The target is a C-type lectin domain-containing protein from Heterotremata.

Target sequence: MSLLHQVIVASLAAFVAAQCPMDFFESGGRCYSVIDKPGVNMTWEECRGFCVLKGEGGEMATDLATFDNAEQLEAFSITWLDISQTIPEHPYMWIGAHKMDGEWMTLDGTKITLQNLMWHVGHPHDMGINVFLEDISKTTGDNSYGRLYYSCTMGMHEHHSRCLCGAK

Starting minibinder sequence: RREASDAELEARFSEAIRFAPRLGGIDITPETIDDPEALAFIFEIMPGIDLSDPRTRRVLRRAAERREEERR

The predicted pose of the binder on its target:
């Protein structure tokens, strides 16, 4: 018996609005989808466009994913590490956070503080404007953190071939 | 509640079509729009859209035609 099957059934019984749209999966009470295009560099704006399009015709609004707190990010990290064991070399994915008027904010307007979220060592950088998730265990080798961290950049380089979408 | 107008849906399809070459998909044109690969790409990007619906297909074709007209 699949644990995924049991989770889906329980979600239907308790939270109709928590039922995830097509191509989305549940983690920590939220719905996510990963657009993964190996070998294709996508900008943060392109990823946002993709994530918004995914919700067209559906019941839930979609955009780049956000996290309310470190626990939610940790829950997603565990789910993603489990899923991504069959997908090699995908260290970066864009999320719904950026710098606006000198402040780091989610796309839904929530201020990001250093105490509430797990920034990668040395982040955020003053020059960064867009946020992505970095898999430390896949980029730095040992120490098997198994966790995703917030990193930032101007969105100008690196192989950002993934978009993390969230449904509300 | 509100269903997307033809113009709104066309704008969404136009955006999706512009992404196709960028993401390694086939170029989506009036000549390729009925190819399984083209329809699969649209479904991948917009899985909530019913591509069996005739109105939806007409709007998608119109978007492909507009994209073709914009090329040099």
């Amino acid at each position: 018996m699949s644990l995924l099957h049991q989770v889906i059934v329980a979600s239907l019984a308790a939270f109709v609005a928590a039922q995830c749209p097509m191509d989305f999966f549940e983690s920590g009470g939220r719905c996510y989808s990963v657009i993964d295009k190996p070998g294709v560099n996508m900008t943060w704006e392109e990823c946002r466009g993709f994530c918004v399009l995914k919700g067209e015709g559906g019941e839930m609004a979609t955009d780049l994913a956000t996290f309310d707190n470190a626990e939610q990010l940790e829950a997603f990290s565990i789910t993603w590490l489990d899923i991504s064991q069959t997908i090699p070399e995908h260290p970066y994915m864009w999320i719904g956070a950026h710098k606006m008027d000198g402040e780091w904010m989610t796309l839904d307007g929530t201020k990001i503080t250093l105490q509430n979220l797990m920034w990668h060592v040395g982040h955020p950088h003053d020059m960064g404007i867009n946020v992505f998730l970095e898999d430390i265990s896949k980029t730095t080798g040992d120490n098997s953190y198994g966790r995703l961290y917030y990193s930032c950049t101007m969105g100008m380089h690196e192989h950002h071939s993934r978009c993390l979408c969230g449904a509300k | 509640r509100r269903e997307a107008s033809d113009a709104e849906l066309e704008a969404r399809f136009s955006e999706a079509i512009r992404f196709a070459p960028r993401l390694g998909g086939i170029d989506i044109t009036p000549e390729t729009i009925d190819d399984p690969e083209a329809l699969a790409f649209i479904f991948e990007i917009m899985p909530g859209i019913d591509l069996s619906d005739p109105r939806t297909r007409r709007v998608l074709r119109r978007a492909a035609e507009r994209r073709e007209e914009e090329r040099r």

All structures and effects on binding described here are computed by a structure prediction model, and none is measured in a laboratory.

Problem: What does I45T, in helix 2 of the binder, do to the starting design?

Solution: Predicted binding is reduced. Binder I45 rests against target F50 and L53, and its backbone hydrogen-bonds to that of target K54. With the smaller, more polar threonine, the model cannot place the binder reliably, perhaps because this design depends on that hydrophobic contact. The starting sequence remains the working design.

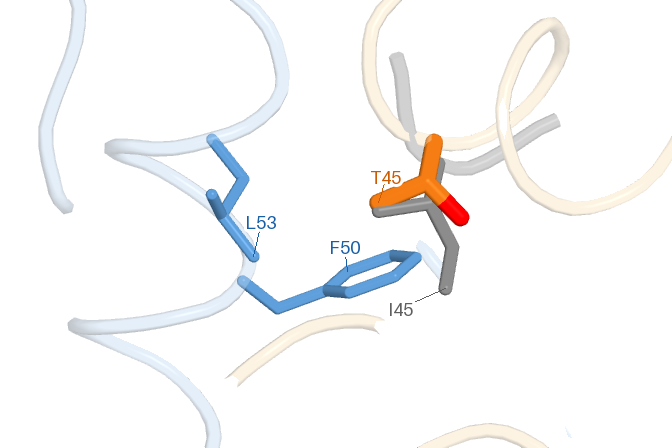
I45T beside target F50 and L53, with the old side chain gray, the new one orange and target residues blue. These views use one predicted model apiece and draw its polar contacts as dashes; the text follows the consensus of the predictions, so the two can differ.

Problem: How does P47W fare in the loop after the binder's helix 2?

Solution: It comes out behind in the prediction. Binder P47 lies against target M22, D23 and K54, whereas the tryptophan candidate has no dependable placement. Proline's compact ring and restricted backbone may help this loop fit, and P47 stays.

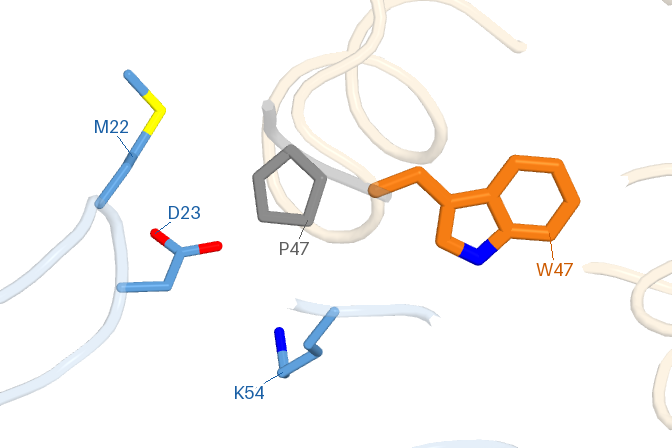
P47W laid onto the earlier design's pose, near target M22, D23 and K54.

Problem: What follows from L23F in the binder's helix 1?

Solution: The modelled interface improves. Leucine touches target K37, M42 and F50. Phenylalanine keeps these neighbors, reaches target V40 and E46, and makes a hydrogen bond from its backbone to K37. The broad aromatic ring probably covers this partly hydrophobic patch more fully. L23F enters the working design.

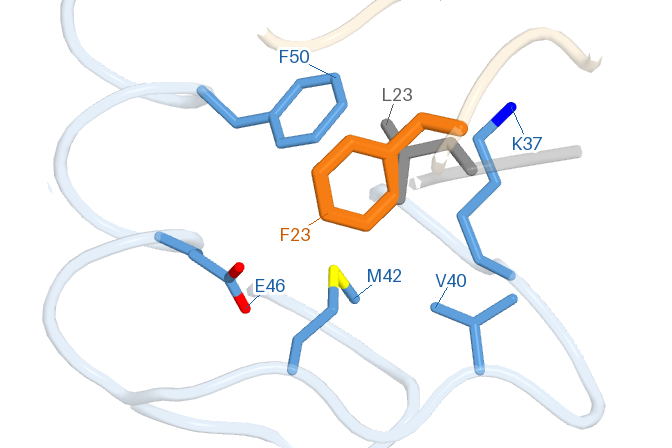
L23F among target K37, V40, M42, E46 and F50.

Problem: G48Y gives a binder loop glycine a large side chain. What is the effect?

Solution: The candidate is less likely to bind, by the model. Glycine only grazes target E56 and G57. Tyrosine meets target K54 and G55 and hydrogen-bonds to the backbone of target L53, while binder R1 gains target G58. However, binder M46 loses target L53 and E56, and binder F43 loses target M22. The new contacts seem not to repay those losses, so glycine stays.

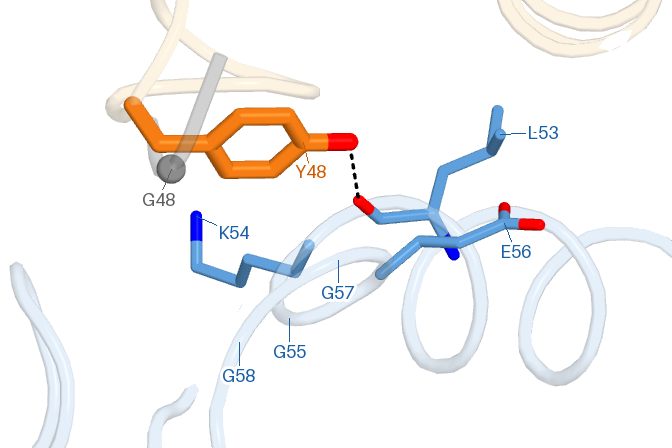
G48Y with the target stretch from L53 to G58.

Problem: How does the binder respond to A16I in helix 1?

Solution: The modelled interface deteriorates. Alanine hardly reaches target L53, and isoleucine does settle against it. But binder E15 and F19 both lose L53, and F19 also loses target G49. The added bulk apparently displaces its neighbors, and the change is dropped.

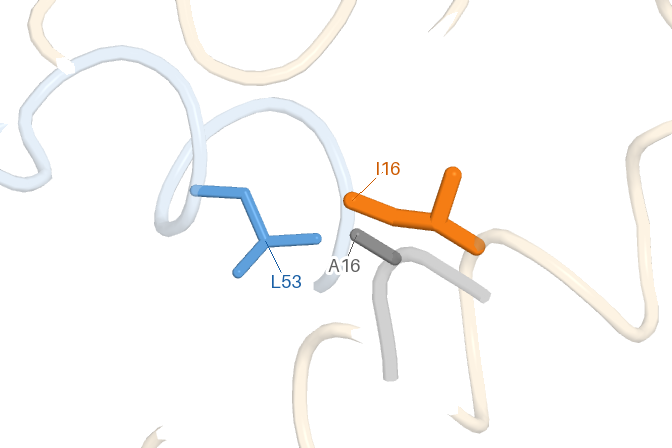
A16I next to target L53.

Problem: What happens with F23Q/G48Y, which alters the binder's helix 1 and loop together?

Solution: Predicted binding is greatly reduced. The candidate gives up the ring that spans target V40, M42 and F50, along with the glycine near target E56 and G57. No trustworthy complex emerges, and this candidate alone cannot divide the blame. Neither change is kept.

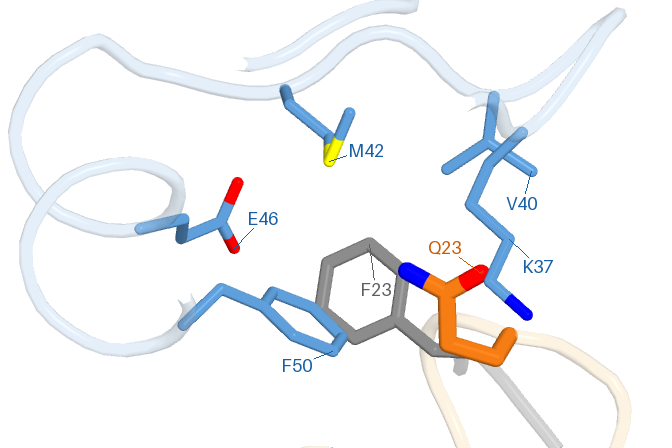
F23Q overlaid on the earlier pose, with target K37, V40, M42, E46 and F50.

Problem: What does a flexible hydrophobic residue do in the binder's loop, as in P47M?

Solution: It falls far behind in the prediction. Proline's fit against target M22, D23 and K54 gives way to an uncertain arrangement of the chains. Since tryptophan also does worse, proline's shape probably matters more than hydrophobicity alone. P47 is retained.

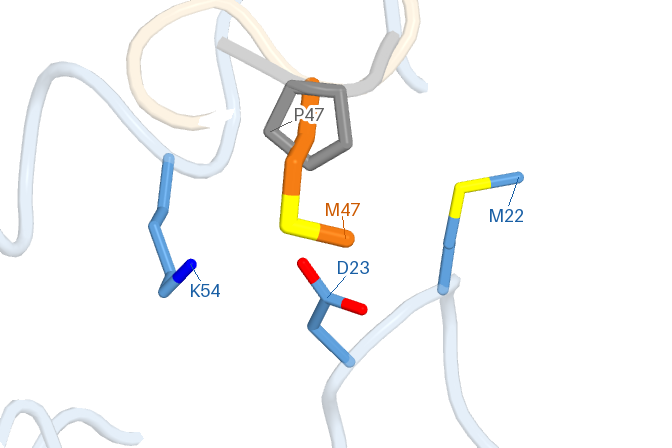
P47M superimposed on the earlier pose, beside target M22, D23 and K54.

Problem: R1Y/I45Y puts tyrosines at the binder's N-terminus and in helix 2. How does it compare?

Solution: By the model, it is much less likely to bind. Binder R1 only brushes target G58 and E59, while binder I45 sits against target F50 and L53. Crowding at position 45 is a plausible cause, but the changes are not separated and the model finds no convincing placement. Both are discarded.

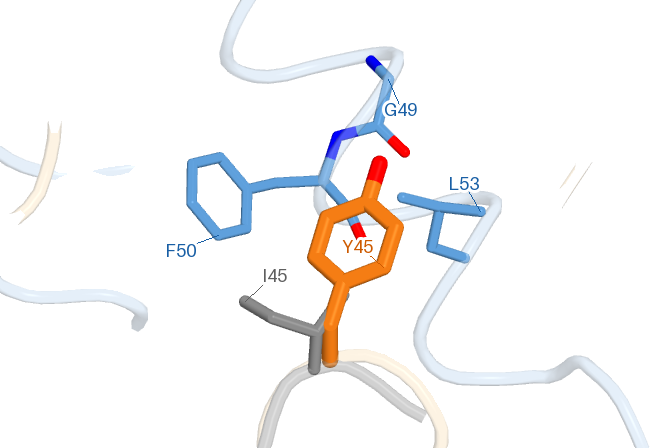
I45Y laid onto the earlier pose, near target G49, F50 and L53.

Problem: What about I45M, an unbranched hydrophobic residue in the binder's helix 2?

Solution: Predicted binding is reduced. Methionine keeps target F50 and makes a backbone hydrogen bond to the backbone of target K54, but lacks isoleucine's contact with target L53. Binder F23 also loses target E46, and binder F43 loses target M22. A shorter, branched side chain may seat the helix better, and I45 stays.

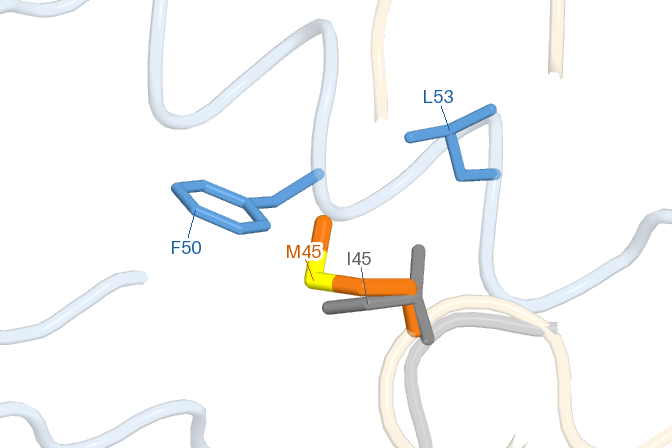
I45M with target F50 and L53.

Problem: R12F trades a charge for a ring in the binder's helix 1. What results?

Solution: The modelled interface deteriorates sharply. Binder R12 lies along target L53 and forms a salt bridge with target E56. Phenylalanine could offer nonpolar contact but cannot pair with the acid, which may explain why the binder is no longer placed with confidence. Arginine is kept.

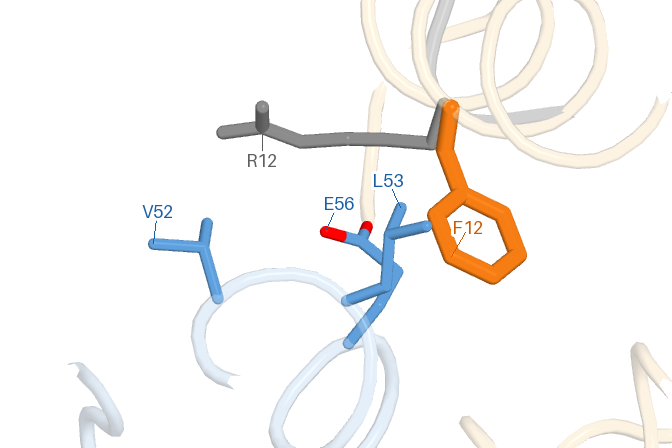
R12F overlaid on the earlier pose, with target V52, L53 and E56.

Problem: How does the binder change F23Q behave by itself?

Solution: It comes out far behind in the prediction, so this change is damaging even without G48Y. Binder F23 contacts target K37, V40, M42, E46 and F50, while glutamine yields no reliable complex. A polar amide is probably a poor match for the nonpolar parts of this patch. F23 remains.

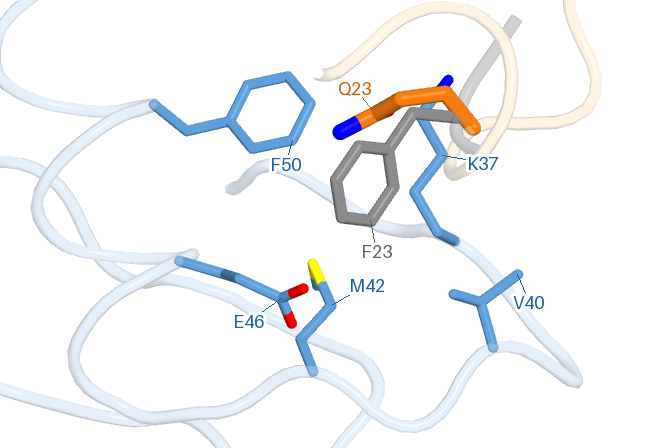
F23Q on the earlier pose, among target K37, V40, M42, E46 and F50.

Problem: What does A4S do in the binder's N-terminal loop?

Solution: Predicted binding is improved. Alanine scarcely meets target E56, whereas serine's hydroxyl hydrogen-bonds to it. Binder L9 also gains E56, and binder R12 gains target V52. Securing this end seems to outweigh losing the contact of binder F43 with target M22 and the hydrogen bond from binder E44's backbone to target K54. A4S is carried forward.

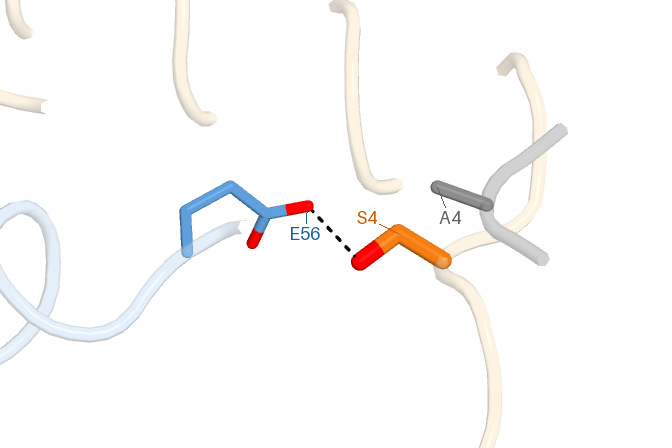
A4S beside target E56.

Problem: F19L shrinks a hydrophobic side chain in the binder's helix 1. How does it fare?

Solution: It comes out ahead in the prediction. Phenylalanine touches target E46, G49, F50 and L53, and leucine keeps only E46 and F50. Elsewhere, binder E15 gains packing against target G49 and binder F23 against target K37, while binder I49 loses target E56. The smaller residue may let its helix neighbors settle closer. F19L joins the working design.

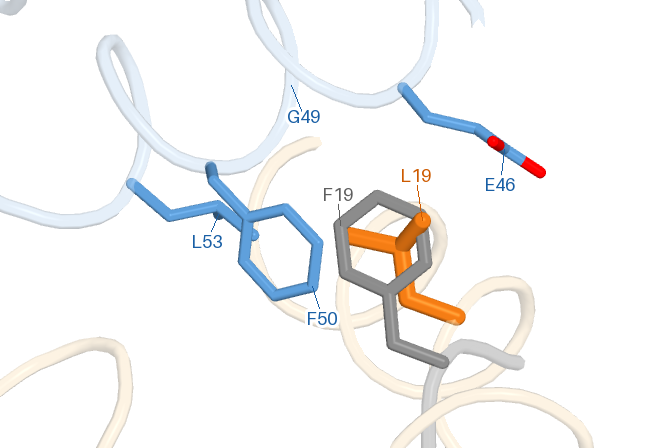
F19L with target E46, G49, F50 and L53.

Problem: With S4 and L19 in the binder, what is the effect of G48Y?

Solution: Predicted binding is strongly reduced. Where glycine skims target E56 and G57, tyrosine now contacts target M22, G55 and G58 as well as G57, and hydrogen-bonds to M22's backbone. Binder E15 loses target G49 and binder F23 loses target E46, suggesting that making room for the ring shifts helix 1. The change is dropped.

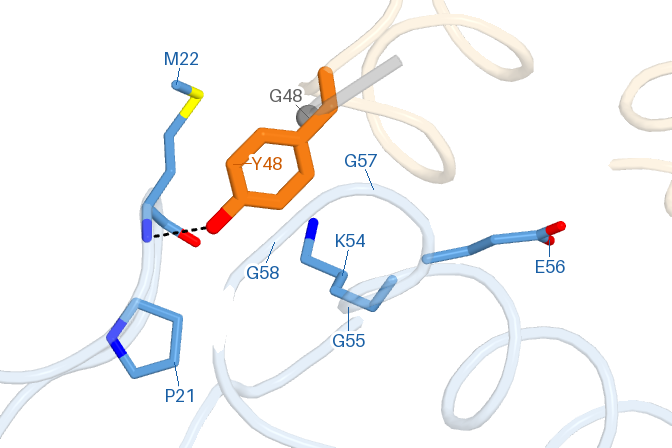
G48Y near target P21, M22 and K54 through G58.

Problem: What comes of F23L/I49E, in the binder's helix 1 and the loop after helix 2?

Solution: The candidate is far less likely to bind, by the model, and its placement is uncertain. Leucine removes the ring that reaches target V40 and E46, while glutamate puts a negative charge near target E56, which binder I49 only brushes. Lost packing, repulsion or both could be responsible. Neither change is adopted.

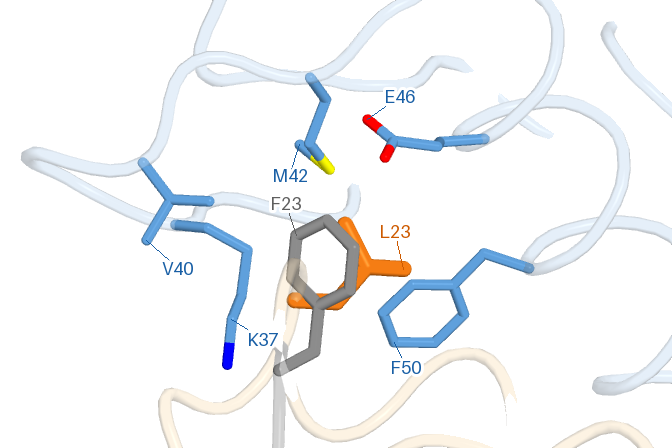
F23L among target K37, V40, M42, E46 and F50.

Problem: How does D34N/I45T, in a binder loop and helix 2, compare with the working design?

Solution: The modelled interface improves. Binder position 34 has no consistent target contact before or after. Binder T45 keeps isoleucine's contact with target F50 and adds a hydrogen bond between its backbone and that of target K54. I45T alone does worse in the starting design, but by now I45 no longer rests on target L53, so shrinking it may cost less. Neither change can be credited alone, and both are carried forward.

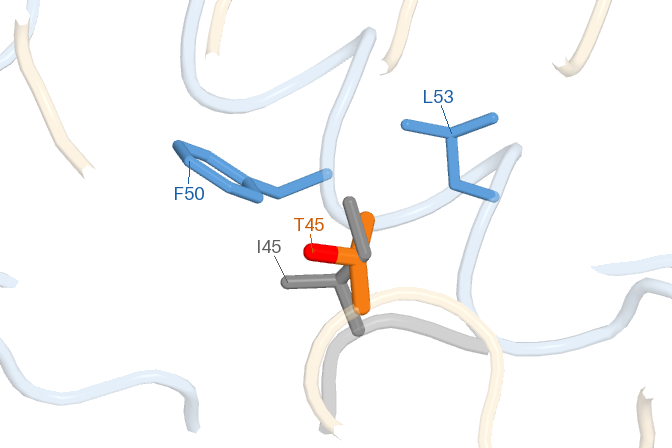
I45T next to target F50 and L53.

Problem: What does G48Y do in a binder that carries N34 and T45?

Solution: The modelled interface deteriorates markedly. Glycine's faint contact with target E56 and G57 becomes tyrosine packing against target P21, M22, G57 and G58, with a hydrogen bond to M22's backbone. Binder E44 gains a salt bridge to target K37, but binder T45 loses its backbone bond to target K54. The ring again appears to disturb existing contacts, and G48 stays.

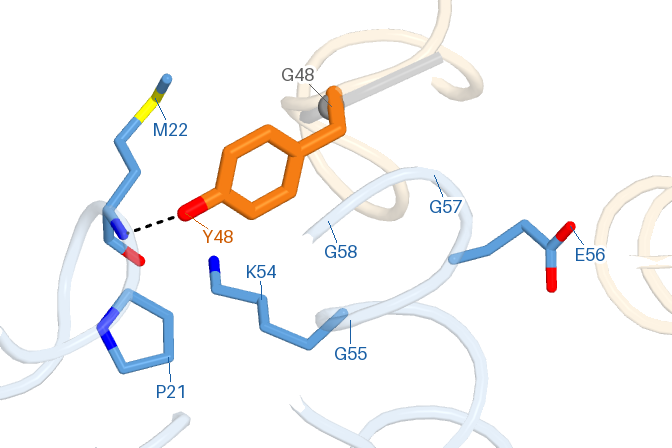
G48Y with target P21, M22 and the stretch from K54 to G58.

Problem: I49V shortens a binder loop side chain by one carbon. What happens?

Solution: It lands far behind in the prediction. Valine sits against target E56, which isoleucine hardly reaches, but the backbone bond between binder T45 and target K54 disappears. The loop may shift, though the contacts do not fully explain so large an effect. I49 is retained.

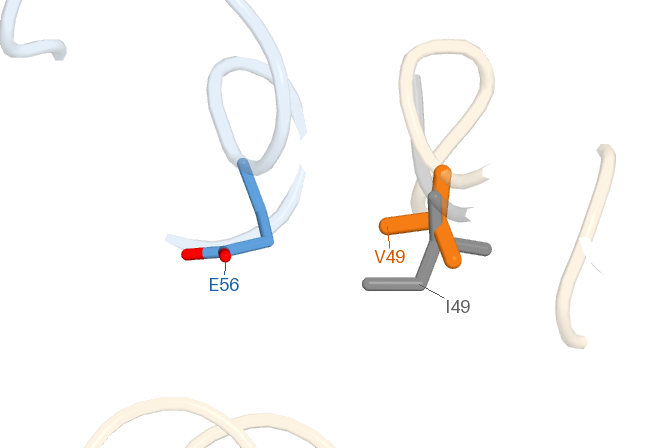
I49V beside target E56.

Problem: What is the effect of A16E in the binder's helix 1?

Solution: Predicted binding is greatly reduced. Alanine lies just at the edge of target L53, and with glutamate the model finds no dependable arrangement. As isoleucine also does worse here, space is probably limited, and a charge beside leucine may add to the cost. Alanine stays.

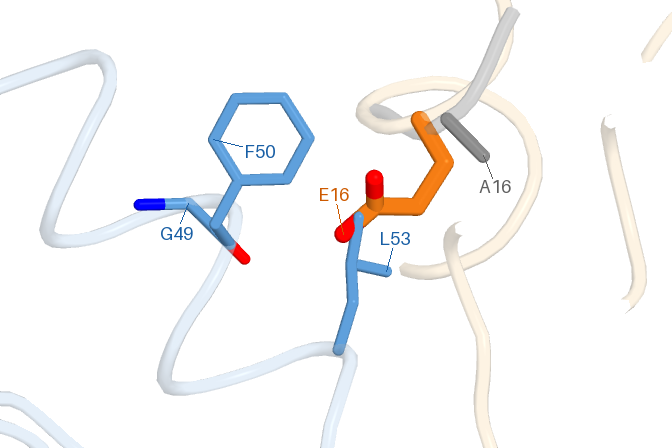
A16E laid onto the earlier pose, near target G49, F50 and L53.

The best design overall is A4S/F19L/L23F/D34N/I45T, which comes out far ahead of the start in the prediction and has a confidently modelled interface.

Final sequence: RRESSDAELEARFSEAIRLAPRFGGIDITPETINDPEALAFIFETMPGIDLSDPRTRRVLRRAAERREEERR

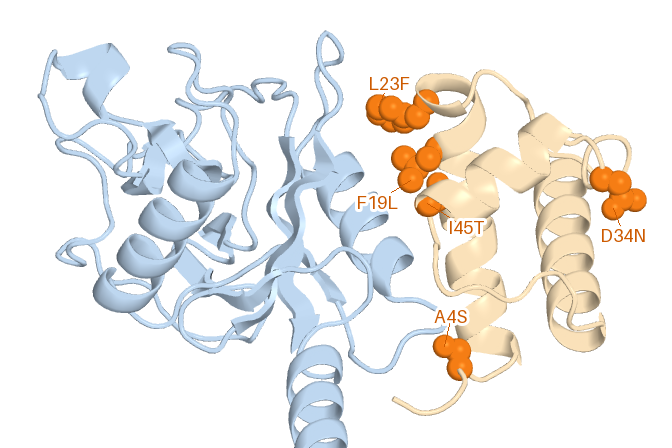
The whole final complex, with the target pale blue, the binder pale orange and side chains that differ from the start as orange spheres.

Against this target, the predictions favor a binder helix that covers the surface around target F50 and L53 with side chains of the right size. They prefer phenylalanine at binder position 23, reaching toward target V40 and M42, leucine at 19 and a small alanine at 16, with binder E15 lying against target G49 and L53. Polar contacts flank this patch. Target E56 takes a salt bridge from binder R12, a hydrogen bond from binder S4 and packing from binder L9. Binder R22, which no candidate changes, pairs with target E46 and bonds to the backbone of target N41.

In the binder's helix 2 and the following loop, the predictions favor a compact, branched residue at 45 against target F50, with threonine coming out ahead only in the later design alongside N34. They also favor preserving its backbone bond to target K54, with binder M46 on target L53 and E56, and binder P47, G48 and I49 intact. They disfavor glutamine at binder position 23, added bulk or charge at 16, phenylalanine in place of the arginine at 12, and tyrosine at 48, whose new contacts come at the expense of established ones.